# A nanobody against a polymer-forming cytoskeletal protein

The surface this nanobody covers is a patch of β-strands and adjoining loops on a polymer-forming cytoskeletal protein from a Gammaproteobacteria bacterium. Nothing here is measured: every structure and outcome is a computed prediction.

Target: MFKRRMLDSAEGASTYIAPTTKITGTLSGKGSYVFCGEMNGDCDIEGPVTLAAGARWKGTLRASDVVVAGRIDGDVIANHRIEVGETAHIAGSLAGRSIAVAEGAVIEGDIKVTNGSSPQEFKEKRNVPVAMKAG

Starting nanobody: EVQLVESGGGLVQTGDSLRLSCAASGSIIIGFPTAWFRQAPGKQRELVARVSDDGSTEYADFAKVRFTISRDTAKQTVYLQMSSLRPEDTAVYYCAVRLLLSTYWGQGTQVTVSS

Modelled complex:
Amino acid sequence: MFKRRMLDSAEGASTYIAPTTKITGTLSGKGSYVFCGEMNGDCDIEGPVTLAAGARWKGTLRASDVVVAGRIDGDVIANHRIEVGETAHIAGSLAGRSIAVAEGAVIEGDIKVTNGSSPQEFKEKRNVPVAMKAG
Amino acid sequence: EVQLVESGGGLVQTGDSLRLSCAASGSIIIGFPTAWFRQAPGKQRELVARVSDDGSTEYADFAKVRFTISRDTAKQTVYLQMSSLRPEDTAVYYCAVRLLLSTYWGQGTQVTVSS
């Protein structure tokens, strides 16, 4: 279901990293990525990235949208949305504009809700003024 | 799994106000598009109001003047403030949140407006 949904909605190139694949290095690109294997390093992808259940990542995962169902030792940074599934284990921090964490997920770092193009820690309620919603 | 819980419904009189609340149980949901729908007996479920991930709002015509949707990020709660209630507002009110993979619905809360 998880992989099939990404392939069914392919708007441009899709990249699939099989469970037996190990990558060490830096990855950048555009389009949809599904990681089912192992990654040691960082990425900066313009598009959605899925870290599938059973997958392992060591380093920083930066993308437009991120779905985490596997394990990451490092930080997840999305320009937009992060969804963390019940099987996920994140030994690091999350930063995104919208963040959902399912019951059962393990997160050992901070959850930072961003207000724009760059992440900021959510520190004060005044950062979400009610009057600006009337715009 | 995401479970949404609505609260704040009840029996009120014409002209009264109510505030409905929607929050996730056991999950953290911050900043995803959230909407209120309603369904009266024998009718189709219809949109009442929506708040997008950027905070912008959209209302059904019947709700534009009398209802306000809002989000409290600190409490992880989305509200529907209903004012000047009328008997035709009687319905079960549902909240829904659209995540990346699925849309999740609450069980609904009954609002009954008497004459």

Residues are numbered sequentially along each chain, not by an antibody scheme. Substitutions are always in the binder, and each trial is compared with the parent, the best design so far.

## Trial 1

Is p.Ile30Val/p.Gly55Ser predicted to bind better than the parent, worse, or the same?

Prediction: About the same. In CDR1, valine keeps isoleucine's backbone hydrogen bond with target Ile99 and its packing against target Val113. Both side chains are β-branched and suit strand pairing. Position 55, in CDR2, makes no lasting contact either way. The parent stays.

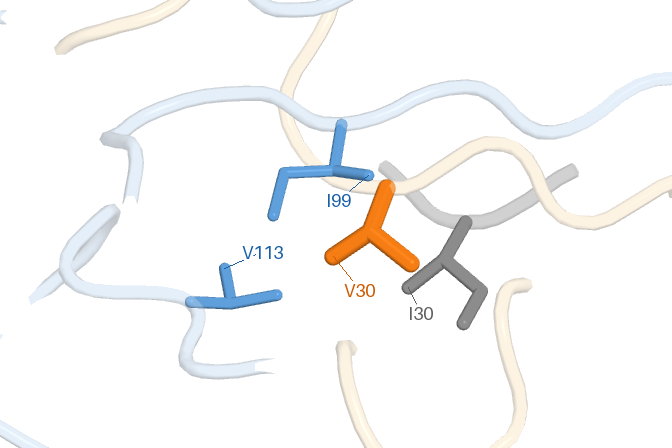
Binder p.Ile30Val beside target Ile99 and Val113, with the old side chain gray, the new one orange and target residues blue. Dashes in these pictures mark polar contacts in a single prediction; a bond that most other predictions lack is treated as absent in the text.

## Trial 2

Can p.Ser27Asp/p.Leu99Phe be regarded as beneficial for engaging the target?

Prediction: No, it is strongly detrimental, and the binder cannot be placed reliably. In the parent, CDR1's Ser27 grazes target Val101, Ala102 and Glu103, while CDR3's Leu99 rests against target Glu83 and Ala100. Aspartate might repel Glu103, or phenylalanine might crowd its site.

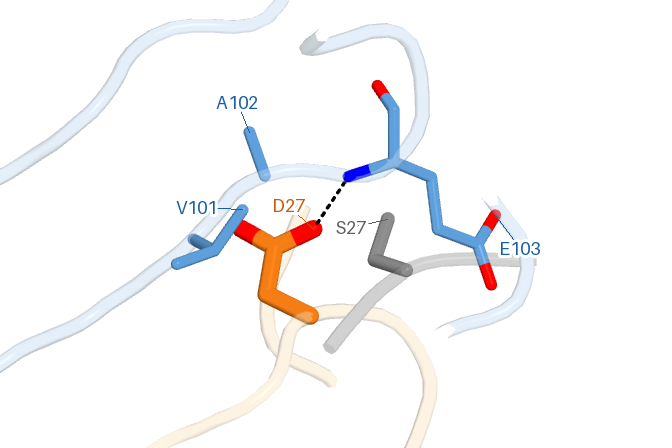
Binder p.Ser27Asp with target Val101, Ala102 and Glu103.

## Trial 3

Which tag fits p.Gly55Glu/p.Leu99Phe: better, worse or tie?

Prediction: Worse, by far, with no dependable binding pose. Binder Gly55 has no steady contact to lose. Phe99 is common to this setback and the previous one, suggesting that a ring fits poorly against target Glu83 and Ala100, though it is never tested alone.

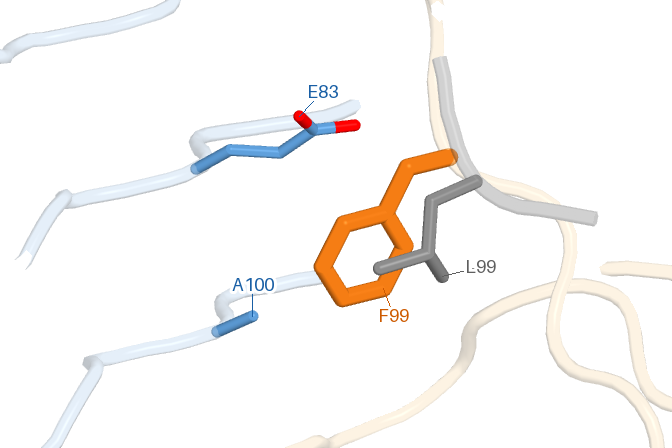
Binder p.Leu99Phe with target Glu83 and Ala100.

## Trial 4

Is p.Ser27Leu/p.Gly31Thr expected to gain or lose affinity?

Prediction: Likely to lose a great deal; the model finds no convincing complex. In the parent's CDR1, Gly31 hydrogen-bonds through its backbone to target Ser98, and Ser27 only skims the target. Threonine's branch could distort that backbone, or leucine could be too bulky at 27.

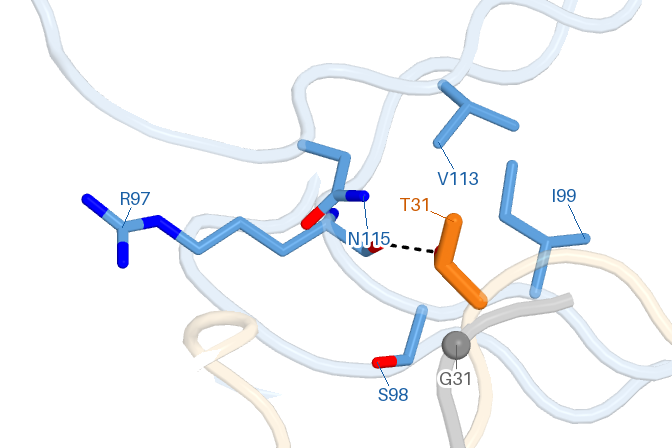
Binder p.Gly31Thr with target Arg97, Ser98, Ile99, Val113 and Asn115.

## Trial 5

How does p.Gly26Arg/p.Ser27Pro stack up against the parent?

Prediction: Far behind it, with its placement uncertain. Both original CDR1 residues brush target Glu103, and such faint contacts hardly explain the drop. Removing a flexible glycine and adding a rigid proline may reshape the loop just before it pairs with the target.

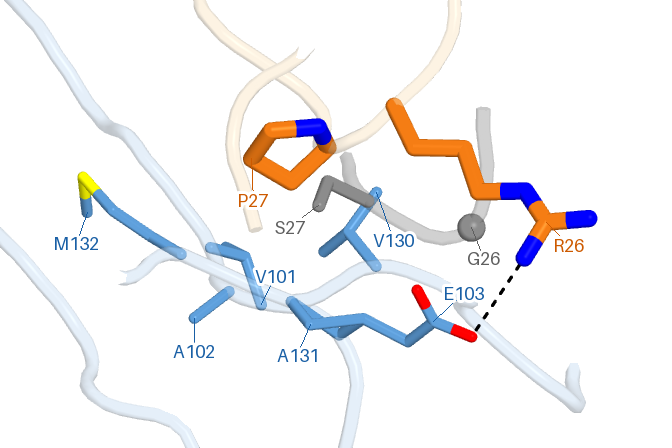
Binder p.Gly26Arg/p.Ser27Pro with target Val101, Ala102, Glu103 and Val130 to Met132.

## Trial 6

Does p.Ile30Leu/p.Leu99His come out better, worse or the same?

Prediction: Much worse, and no trustworthy pose emerges. Leucine at 30 lacks the β-branch shared by isoleucine and valine, which may matter beside target Ile99 and Val113. Histidine at 99 puts a polar ring where leucine meets target Glu83 and Ala100. Either could be responsible.

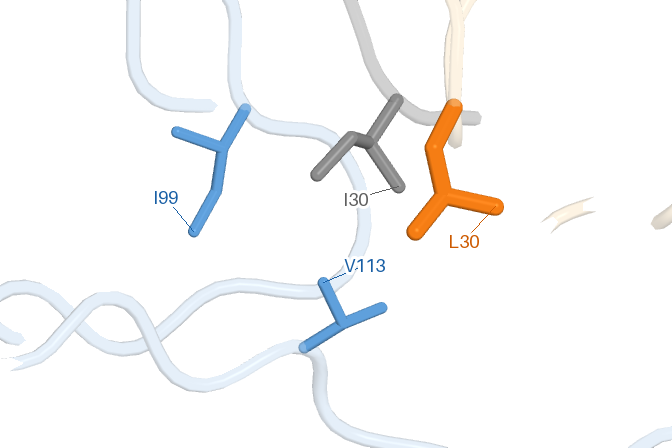
Binder p.Ile30Leu, overlaid on the parent's pose, with target Ile99 and Val113.

## Trial 7

Does p.Gly55Leu/p.Leu100Gln count as beneficial?

Prediction: No, it is highly detrimental, leaving the docking unresolved. CDR3's Leu100 normally lies against target Val67, Arg81 and Glu83, with a backbone hydrogen bond to Glu83. Polar glutamine probably covers this patch less well, although leucine at the noncontacting position 55 could also disturb CDR2.

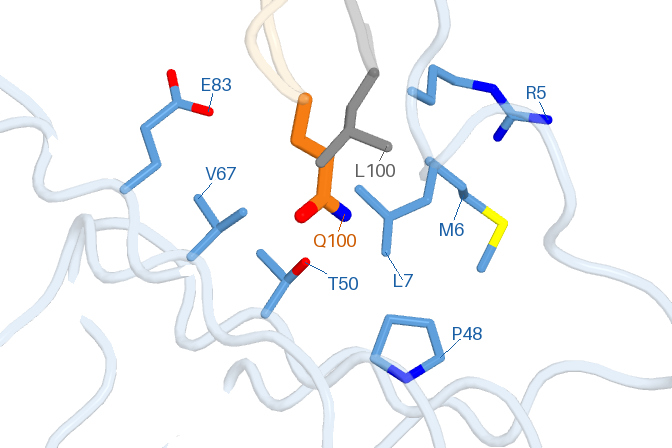
Binder p.Leu100Gln with target residues including Pro48, Thr50, Val67 and Glu83.

## Trial 8

Better, worse or tie: which describes p.Phe32Tyr/p.Leu101Phe?

Prediction: Worse, by a wide margin, without a credible pose. CDR1's Phe32 nestles among target Arg81, Ser98, Ile99 and Ala100, where an added hydroxyl may not fit. CDR3's Leu101 makes a backbone hydrogen bond to target Glu83, which a bulkier side chain might displace.

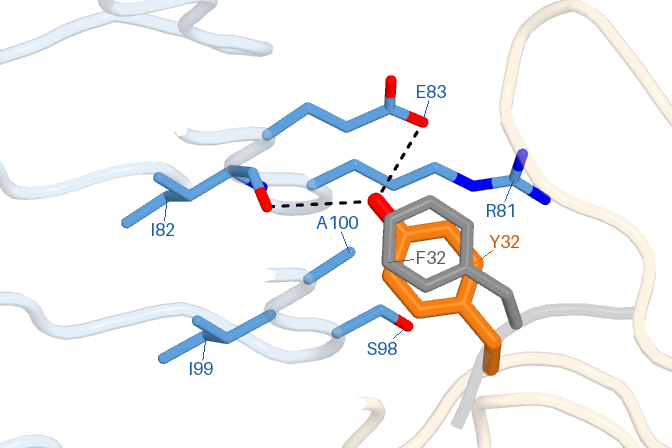
Binder p.Phe32Tyr with target Arg81 to Glu83 and Ser98 to Ala100.

## Trial 9

Should p.Ser27Thr/p.Gly31Lys gain or lose predicted affinity?

Prediction: Likely to gain affinity. Lys31 keeps glycine's backbone bond to target Ser98 and adds packing against Ser98 and Val113, plausibly because its long, unbranched chain can lie along the surface. Thr27 still makes only glancing contacts, now including target Arg126, and binder Ile30 picks up target Met132. Neither substitution is isolated, and both pass into the new parent.

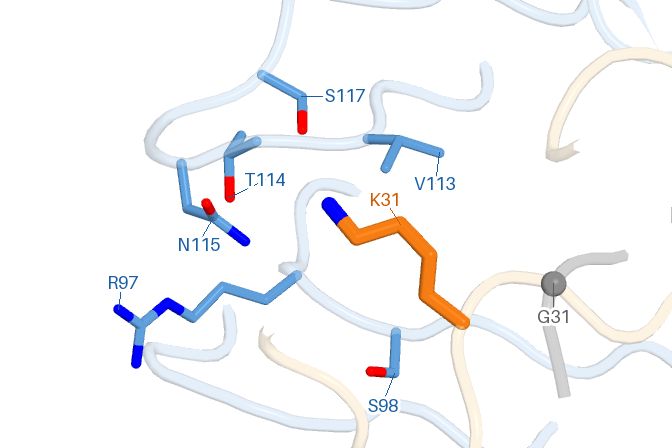
Binder p.Gly31Lys with target Arg97, Ser98, Val113 to Asn115 and Ser117.

## Trial 10

Where does p.Asp53Arg/p.Leu101Pro stand relative to the parent?

Prediction: Far behind it; the complex cannot be modelled with confidence. CDR2's Asp53 hydrogen-bonds to target His80 and forms a salt bridge with target Arg81, so arginine would bring like charges together. Proline may disrupt the backbone bond to target Glu83 made by Leu101, which in this parent also packs against Val67 and Glu83.

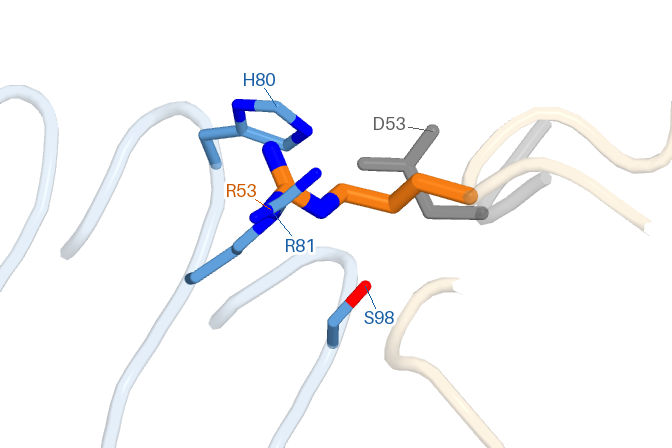
Binder p.Asp53Arg, overlaid on the parent's pose, with target His80, Arg81 and Ser98.

## Trial 11

Is p.Asp53Ser/p.Leu101Phe modelled as better, worse or the same?

Prediction: Much worse, with no reliable placement. Serine cannot form the salt bridge to target Arg81. Phe101 also appears in trial 8, so a poor fit near target Val67 and Glu83 is another plausible cause.

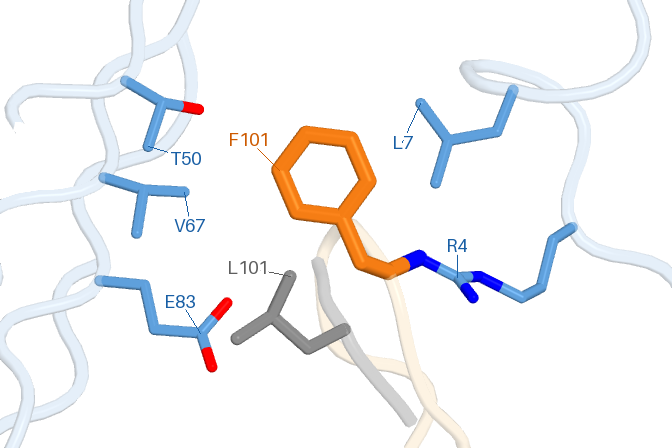
Binder p.Leu101Phe with target Arg4, Leu7, Thr50, Val67 and Glu83.

## Trial 12

Can p.Thr27Ser/p.Pro33Thr be considered beneficial?

Prediction: Yes, it is beneficial. Position 27 returns to serine, still grazing target Val101 to Glu103. In CDR1, Pro33 leans on target Arg81, whereas Thr33 has no steady contact. The pose shifts, and binder Ile30 loses target Met132, Asp53 loses its salt bridge, and Leu101 stops packing against target Glu83.

These contacts do not explain the gain; perhaps removing proline relaxes the loop. This variant becomes the parent, with Lys31 retained.

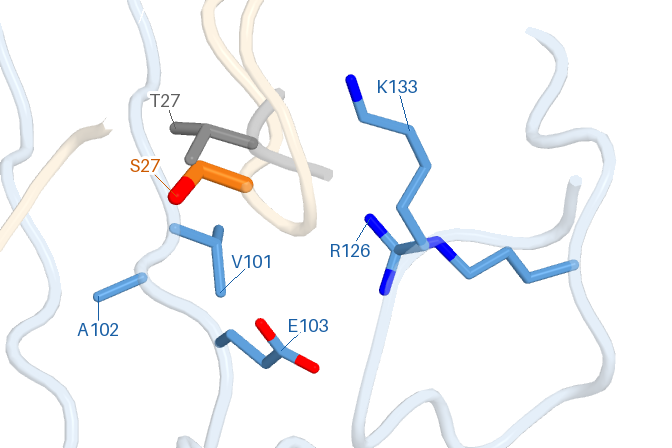
Binder p.Thr27Ser with target Val101 to Glu103, Arg126 and Lys133.

## Trial 13

Should p.Phe32Arg/p.Asp53Tyr be tagged better, worse or tie?

Prediction: Worse, severely so, and the pose is indeterminate. Arginine replaces the ring seated among target Arg81, Ser98, Ile99 and Ala100, bringing positive charge close to Arg81. Tyrosine may also break Asp53's remaining hydrogen bond to target His80.

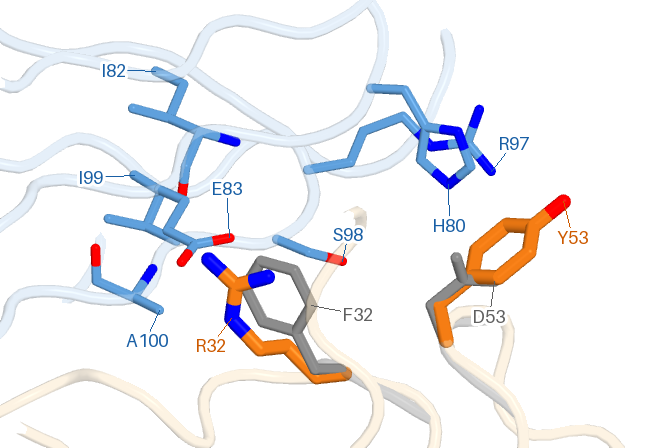
Binder p.Phe32Arg/p.Asp53Tyr, overlaid on the parent's pose, with target His80, Ile82, Glu83 and Arg97 to Ala100.

## Trial 14

Would p.Ile28Leu/p.Leu99Gln be expected to gain or lose affinity?

Prediction: Likely to lose heavily, with no well-defined complex. CDR1's Ile28 pairs backbones with target Val101 and packs against it, a role that may favor β-branching. Glutamine, like phenylalanine and histidine before it, may fail to match Leu99's aliphatic shape against target Glu83 and Ala100.

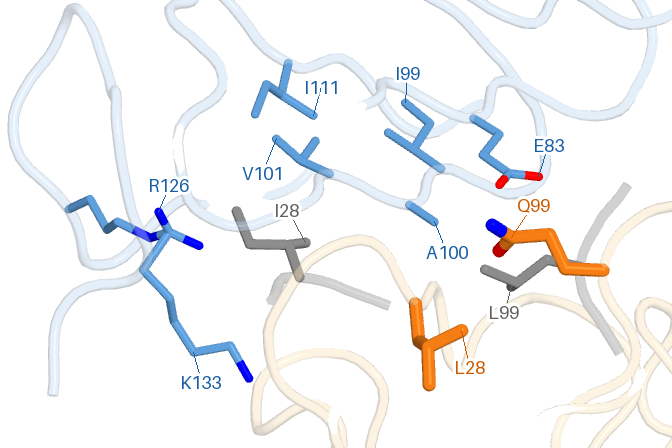
Binder p.Ile28Leu/p.Leu99Gln, overlaid on the parent's pose, with target residues including Glu83, Ile99, Ala100 and Val101.

## Trial 15

How does p.Ser27Gly/p.Leu100Met compare with the parent?

Prediction: Behind it. Gly27 skims the same residues as serine. Met100 keeps leucine's contacts with target Asp65, Val67, Arg81 and Glu83 and adds Ile82. The pose shifts, giving binder Gly26 a backbone bond with target Glu103, but binder Leu99 loses target Ala100 and Leu101 loses its backbone bond to Glu83. Those CDR3 losses may outweigh the additions, and the parent stays.

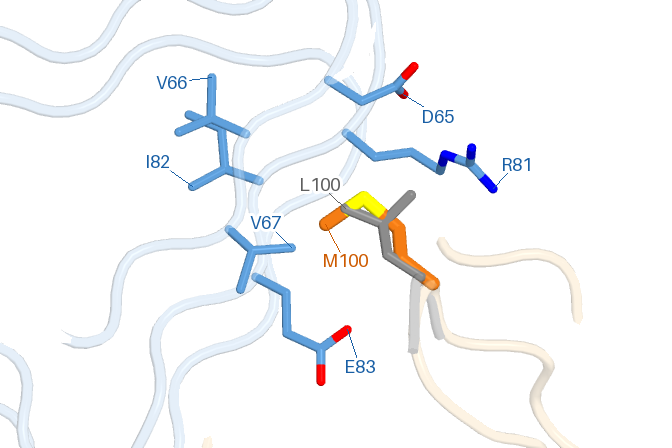
Binder p.Leu100Met with target Asp65 to Val67 and Arg81 to Glu83.

## The resulting design

The best design comes from trial 12 and differs from the start by p.Gly31Lys/p.Pro33Thr. It is predicted to bind far better than the starting nanobody, with moderate confidence in its interface.

Final nanobody: EVQLVESGGGLVQTGDSLRLSCAASGSIIIKFTTAWFRQAPGKQRELVARVSDDGSTEYADFAKVRFTISRDTAKQTVYLQMSSLRPEDTAVYYCAVRLLLSTYWGQGTQVTVSS

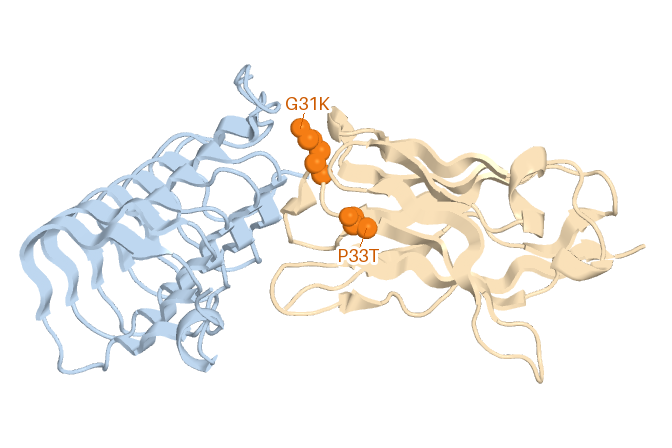
The final complex, with the target pale blue, the binder pale orange and side chains that differ from the start as orange spheres.

## What this target wants

The predictions favor a CDR1 that pairs with the target like an extra strand, with β-branched, nonpolar residues at 28 and 30 bonding to target Val101 and Ile99. They also favor lysine at 31 along target Ser98, phenylalanine at 32 between target Arg81 and Ala100, and threonine at 33. In CDR2, Asp53 hydrogen-bonds to target His80, though its salt bridge appears dispensable. In CDR3, leucines at 99 to 101 cover target Val67, Glu83 and Ala100, with backbone bonds from 100 and 101 to Glu83.

The predictions argue against rings or polar groups replacing those leucines, leucine at 28 or 30, positive charge at 32 or 53, and proline at 27 or 101. Because every trial pairs two substitutions, these preferences remain inferences.